The starting design is a 63-residue minibinder that lays two helices against its target, an acetyltransferase from Lactobacillaceae.

Target: MRDVVQGNLIHLTEMRDGDAEWLQDTQWETGLLRNLSADALHPFTAAEYSELAADPDNDERFFFMIRANTDDGLLGWVMLDDVYLKNRRATLSIAVPVASDRGQGYGVDALNTILSFAFNELGLHKVTLEVNANNTAAIRAYEAAGFQREGINREAVFQDGQWLDLYAYGILAAEWW

Starting binder: MEQEIQNLRHGLRYFYNVSKQLKKDLAEGDIDEIELSIEDLQGAANYLSTAIEKLLKEIEKQQ

Computed backbone of the complex, before any changes:
């Protein structure tokens, strides 16, 4: 199990004591809440983060904390949700909220690590995500990991008095190498 | 050793993709886009350096 969730720079773990509070505290980093969801701004409580990490018996959600290999330091989280075993697909979400942790390759490594889990352990065919068009850093990370844009939901997100496009990205198992 | 080789392949792809984007941003982008591309290159370089180091260590273990 640990080898499957061990990346080059990071590894993925279960949620541990204090992690939900860390997520609650760091969600206020500049732009994070607006970039996580197309929906109305809703800061999550530690209890709500704990509910996301709770493992339902139905295998429809896989939630992991991202930790640095060097010191086990908490960097963020990554999740597969809406897992459809019949059509072998899932939706991906990821956050690395602290700005000083960005620019080190942690996000792309977490993407590579969760994709290895999705394709090699769950046997999924495809992983998809949605991203606000103004989230340039996330878009670049997804493209660097091999995701391809598949669609544009025009003017789907209202933010800061403006309408933004919502992009759809995907990656197929055959494209993961 | 299979995982280390895969990490290197991903590192090469990552570095190549961010290098292409940086080249474009240096020619066409504003200062914010250039800064973002430089940060991306730093991340890719760190990833690639780590993947190389791990593979070399694994090769030494096989001997």
């Amino acid at each position: 199990m640990r080898d499957v969730v061990q990346g080059n720079l990071i590894h993925l773990t279960e949620m541990r004591d204090g992690d939900a509070e860390w997520l609650q505290d760091t969600q206020w980093e500049t732009g994070l809440l607006r970039n996580l969801s197309a929906d109305a701004l809703h800061p999550f409580t530690a209890a709500e983060y704990s509910e996301l990490a709770a493992d339902p018996d139905n295998d429809e959600r896989f939630f992991f904390m991202i930790r640095a290999n060097t010191d086990d330091g908490l960097l963020g989280w990554v999740m597969l949700d809406d897992v459809y075993l019949k059509n072998r697909r899932a939706t991906l979400s990821i956050a690395v909220p602290v700005a000083s942790d960005r620019g080190q390759g942690y996000g792309v490594d977490a993407l590579n690590t969760i994709l290895s889990f999705a394709f090699n352990e769950l046997g999924l065919h495809k992983v998809t995500l949605e991203v606000n068009a103004n989230n340039t850093a996330a878009i670049r990370a997804y493209e660097a990991a091999g995701f391809q844009r598949e669609g544009i939901n025009r003017e789907a997100v209202f933010q800061d008095g403006q309408w933004l496009d919502l992009y759809a990205y995907g990656i197929l198992a055959a494209e993961w190498w | 050793m299979e995982q280390e080789i895969q990490n290197l392949r991903h590192g090469l792809r990552y570095f190549y993709n961010v290098s292409k984007q940086l080249k474009k941003d240096l020619a066409e982008g504003d200062i914010d886009e250039i800064e973002l591309s430089i940060e991306d290159l730093q991340g890719a370089a760190n990833y690639l350096s780590t993947a190389i180091e791990k593979l070399l260590k694994e090769i030494e273990k096989q001997q």

The binder's first helix runs from target W177 past V108 and A144 to R140. The second returns along the target's G103 loop to N8 and L9. Every structure and binding outcome here is computed, not measured. Each round mutates the reference, meaning the best design so far.

## Round 1: Positions 7 and 50

What does N7->W/T50->V do? The modelled interaction gets stronger, and both mutations enter the reference. Binder N7 meets only target N8, whereas tryptophan spreads across Q6, G7 and N8. Binder V50 keeps threonine's partners, target N8 and L9. Broader loop coverage may explain the gain, but either mutation could contribute.

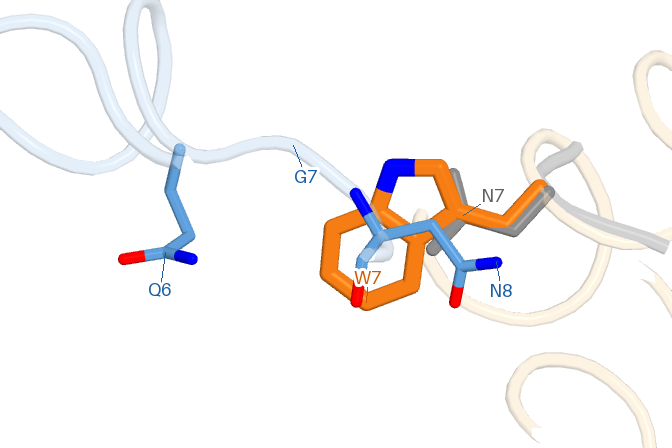
N7->W beside target Q6, G7 and N8, with the old side chain gray, the new one orange and target residues blue. The close-ups each come from a single predicted structure, whose polar contacts are dashed; only those that persist from model to model count as bonds in the text.

## Round 2: Position 8

Does L8->V matter? The modelled interaction is about the same, and the reference stays. Neither side chain holds a steady contact with the target from this first-helix position.

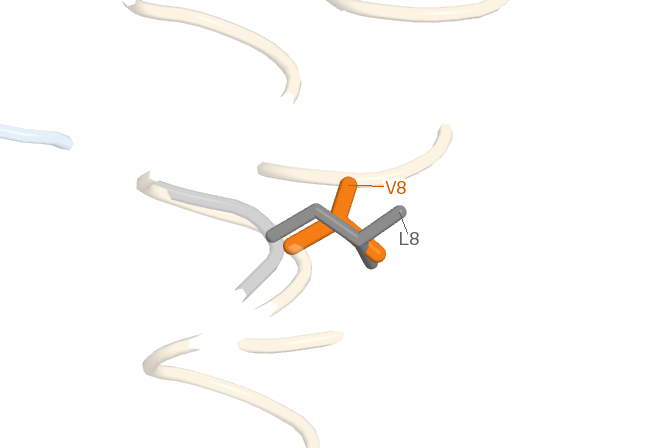
L8->V, with no target residue near enough to draw.

## Round 3: Positions 13 and 52

How does R13->N/I52->T fare? It is expected to bind much like the reference and is not kept. Binder R13 rests against target W177, while asparagine only grazes that area. Binder position 52 has no lasting target partner either way.

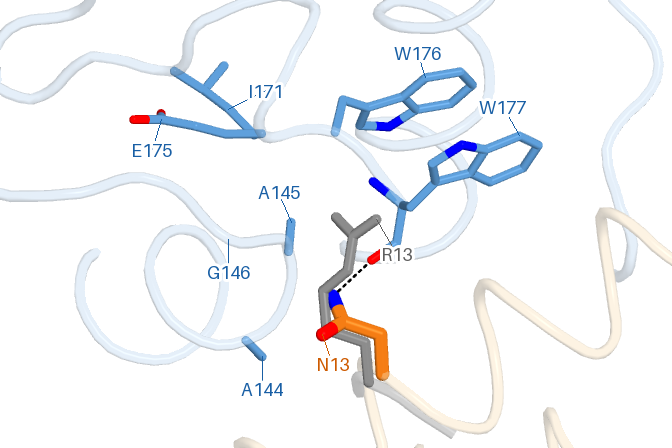
R13->N near target A144, A145 and W177.

## Round 4: Positions 33 and 37

What follows from E33->L/S37->A? This design is expected to be a stronger binder and becomes the reference. On the second helix, alanine gives up serine's hydrogen bond to target R140, and position 33 remains in light contact. Binder L36 gains contact with target A137. Less polar surroundings may help L36 settle, though the mutations' effects cannot be separated.

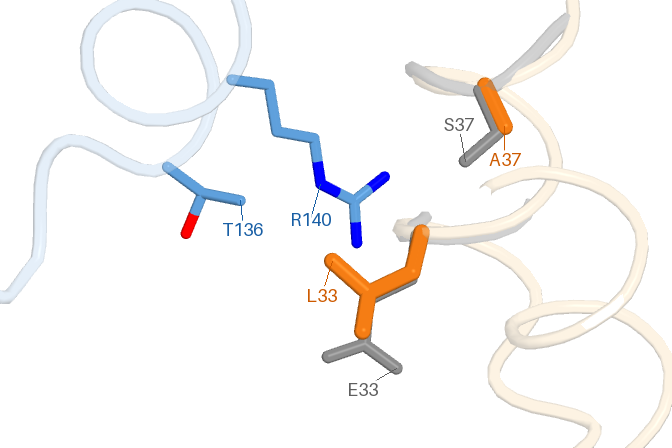
E33->L/S37->A beside target T136 and R140.

## Round 5: Positions 7 and 21

What happens with W7->G/Q21->E? The modelled interaction gets weaker, so the reference stands. Glycine loses tryptophan's hold on target Q6, G7 and N8. Binder E21 forms a salt bridge with target R140 but sits near the negative E143. Lost packing, repulsion or both could be responsible.

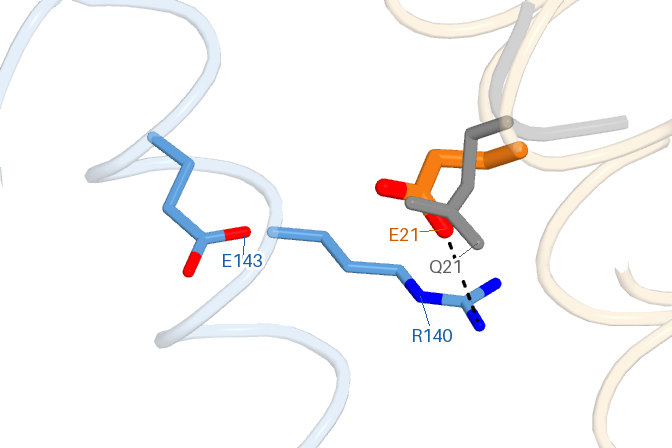
Q21->E with target R140 and E143.

## Round 6: Position 43

How does G43->E affect the design? It is expected to be a weaker binder and is set aside. Binder G43 makes a backbone-to-backbone hydrogen bond with target G103. Glutamate instead bonds to the backbone of target G103 and Q104 and presses against that loop, while binder Y14 loses target G105. Glycine probably permits a closer fit.

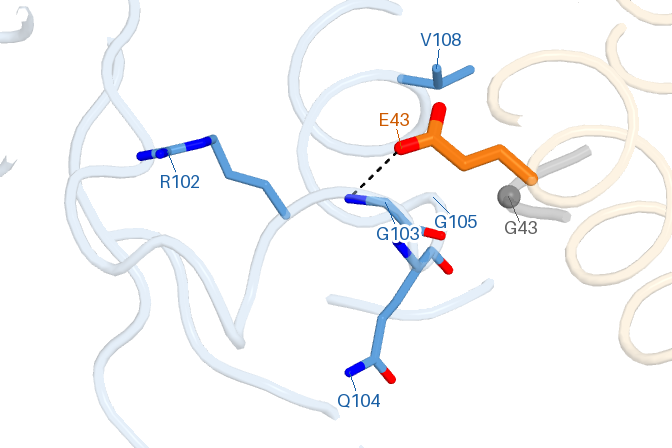
G43->E beside target G103, Q104 and G105.

## Round 7: Position 9

Does R9->V make a difference? The modelled interaction holds level, leaving the reference as it is. Valine lies against target W177 just as arginine does, suggesting that this contact needs no charge.

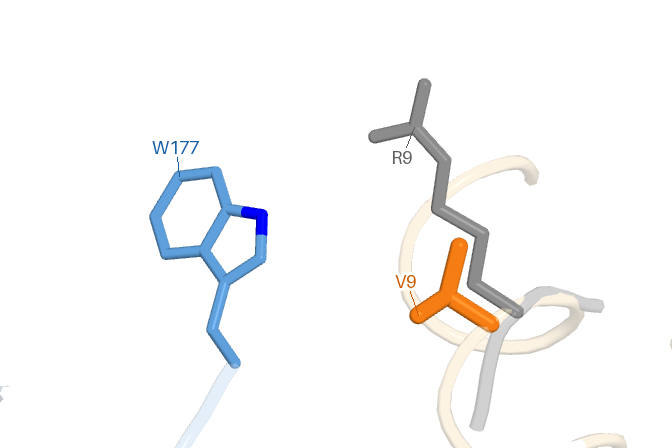
R9->V next to target W177.

## Round 8: Positions 9 and 51

What about R9->K/A51->G? A weaker binder is expected, and neither mutation is kept. Lysine loses arginine's contact with target W177, while binder position 51 skims target N8 before and after. Glycine may destabilize the second helix, but its effect is not isolated.

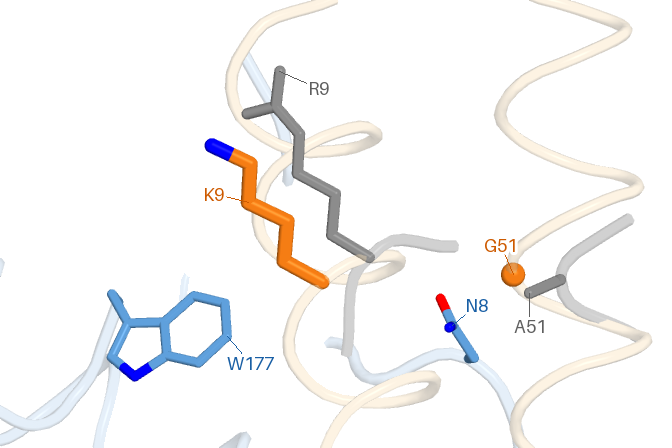
R9->K/A51->G with target N8 and W177.

## Round 9: Positions 46 and 47

Where does N46->L/Y47->L lead? The modelled interaction gets weaker, and the pair is dropped. Both leucines reach target L9, but binder N46's hydrogen bond to the target Q104 backbone disappears, as do binder Y47's contacts with target N8. Hydrophobic contact apparently cannot replace these links.

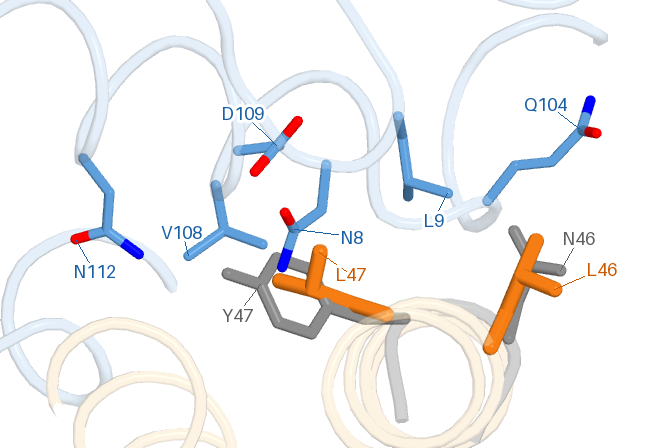
N46->L/Y47->L among target N8, L9, Q104 and D109.

## Round 10: Position 42

What is the effect of Q42->S? Predicted binding scarcely moves, so the reference remains. Glutamine and serine both merely brush target G103, consistent with a peripheral position.

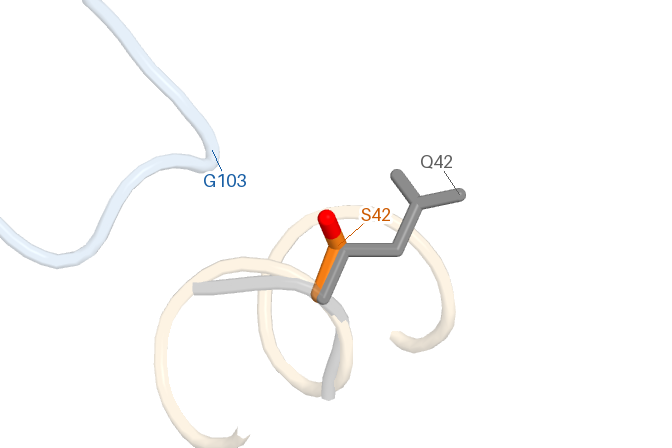
Q42->S near target G103.

## Round 11: Positions 7 and 46

How does W7->Q/N46->M compare? It is expected to be a weaker binder and goes no further. Glutamine keeps target N8 but lacks tryptophan's reach to Q6 and G7. Methionine trades the hydrogen bond to target Q104 for contact with L9. Either loss could matter, echoing rounds 5 and 9.

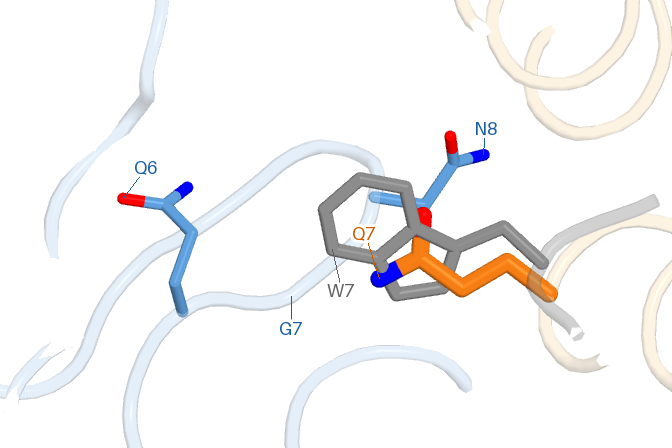
W7->Q beside target Q6, G7 and N8.

## Round 12: Positions 3 and 42

Does Q3->L/Q42->A shift anything? The modelled interaction is essentially unchanged, and the reference is retained. Binder position 3 loses its contact with target R2, seemingly a dispensable one, and position 42 still only skirts target G103.

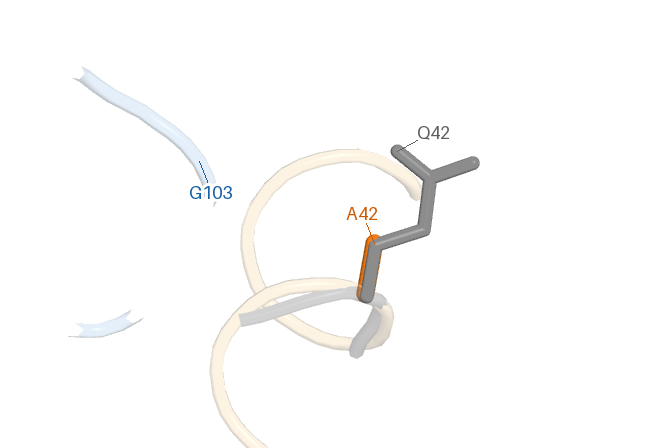
Q42->A near target G103.

## Round 13: Position 10

What comes of H10->F? The modelled interaction gets stronger, and F10 joins the reference. Histidine lies against target N112, while phenylalanine also reaches V108 and A145. This single mutation earns the credit, probably because a nonpolar ring suits that largely hydrophobic patch. The gain comes even though binder R9 loses target W177.

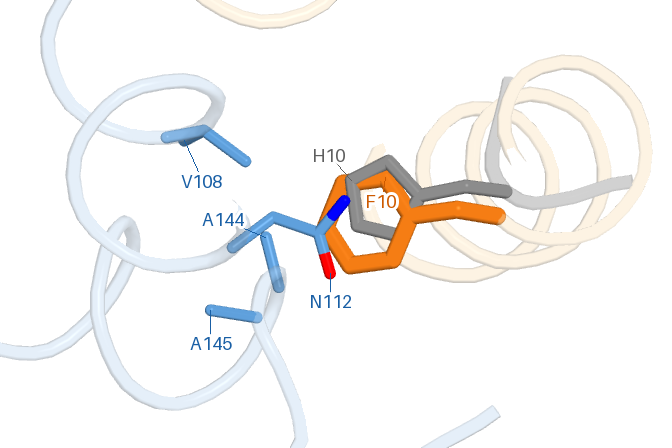
H10->F among target V108, N112, A144 and A145.

## Round 14: Positions 17 and 25

How does N17->Y/D25->T turn out? A comparable binder is expected, so neither mutation is adopted. Tyrosine turns asparagine's faint contacts into packing against target R140, E143 and A144, with a hydrogen bond to E143. Threonine replaces aspartate's salt bridge to target R140 with a hydrogen bond. Gain and loss may cancel.

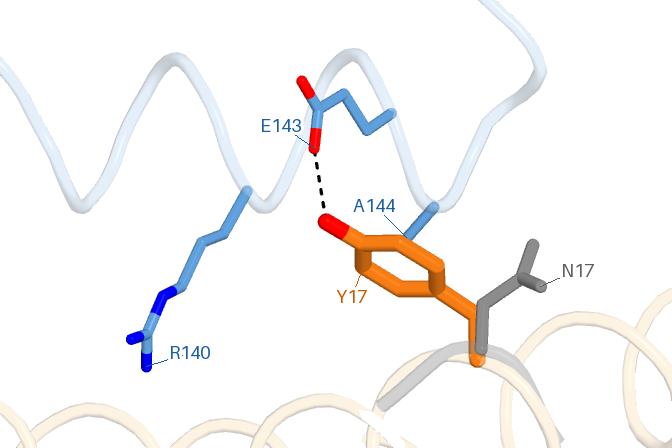
N17->Y beside target R140, E143 and A144.

## Round 15: Positions 36 and 47

What does L36->Y/Y47->N bring? The modelled interaction gets weaker, and the reference holds. Tyrosine at binder position 36 loses leucine's contacts with target T136, A137 and R140, perhaps through its bulk. Binder N47 hydrogen-bonds to target D109 but no longer covers N8 and L9. Either change could account for the decline.

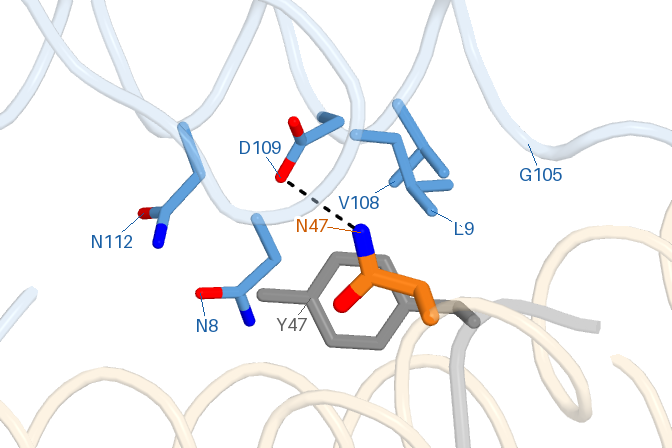
Y47->N with target N8, L9 and D109.

## Round 16: Positions 13 and 45

What results from R13->N/A45->T? The modelled interaction stays much the same, and the pair is not carried forward. Binder position 13 goes from glancing contact with target A145, E175 and W177 to glancing contact with A144. Binder position 45 has no steady target partner in either form.

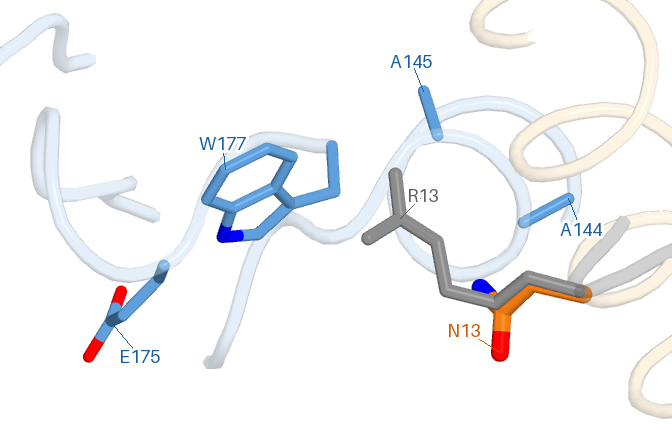
R13->N near target A144, A145, E175 and W177.

## The best design and its lessons

The overall best carries N7->W/H10->F/E33->L/S37->A/T50->V. It is expected to be a far stronger binder than the start, and its interface is predicted with confidence.

Best binder: MEQEIQWLRFGLRYFYNVSKQLKKDLAEGDIDLIELAIEDLQGAANYLSVAIEKLLKEIEKQQ

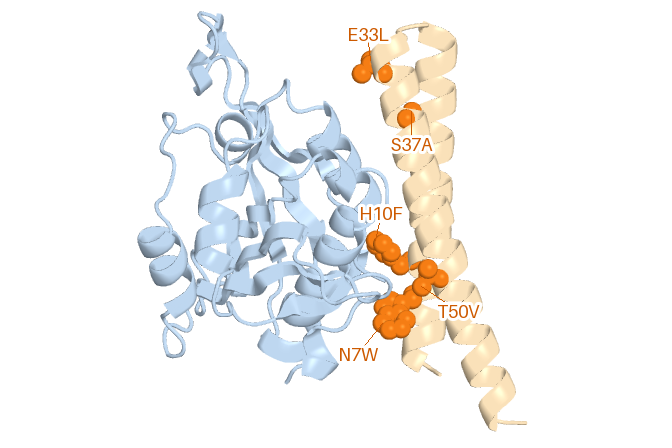
The whole final complex, with the target pale blue, the binder pale orange and side chains that differ from the start as orange spheres.

On the binder's first helix, the predictions favor aromatic side chains. F10 against target V108, N112 and A145 has the cleanest evidence, while W7 across the target's Q6 to N8 loop is supported only by paired mutations. Binder Y14, never varied, also covers target V108, and acidic D25 pairs with target R140.

On the second helix, the favored pattern is leucine at 36 against target T136, A137 and R140, with nonpolar neighbors at binder positions 33 and 37. Binder G43 and N46 supply hydrogen bonds to the backbone of target G103 and Q104, and binder Y47 and V50 cover target N8 and L9. Binder positions 3, 8, 13, 42, 45 and 52 tolerate the substitutions tried.

The predictions disfavor glutamate at binder position 43. With less certainty, because the mutations come in pairs, they also argue against shrinking W7 or Y47, making 46 hydrophobic, and placing tyrosine at 36 or glycine at 51.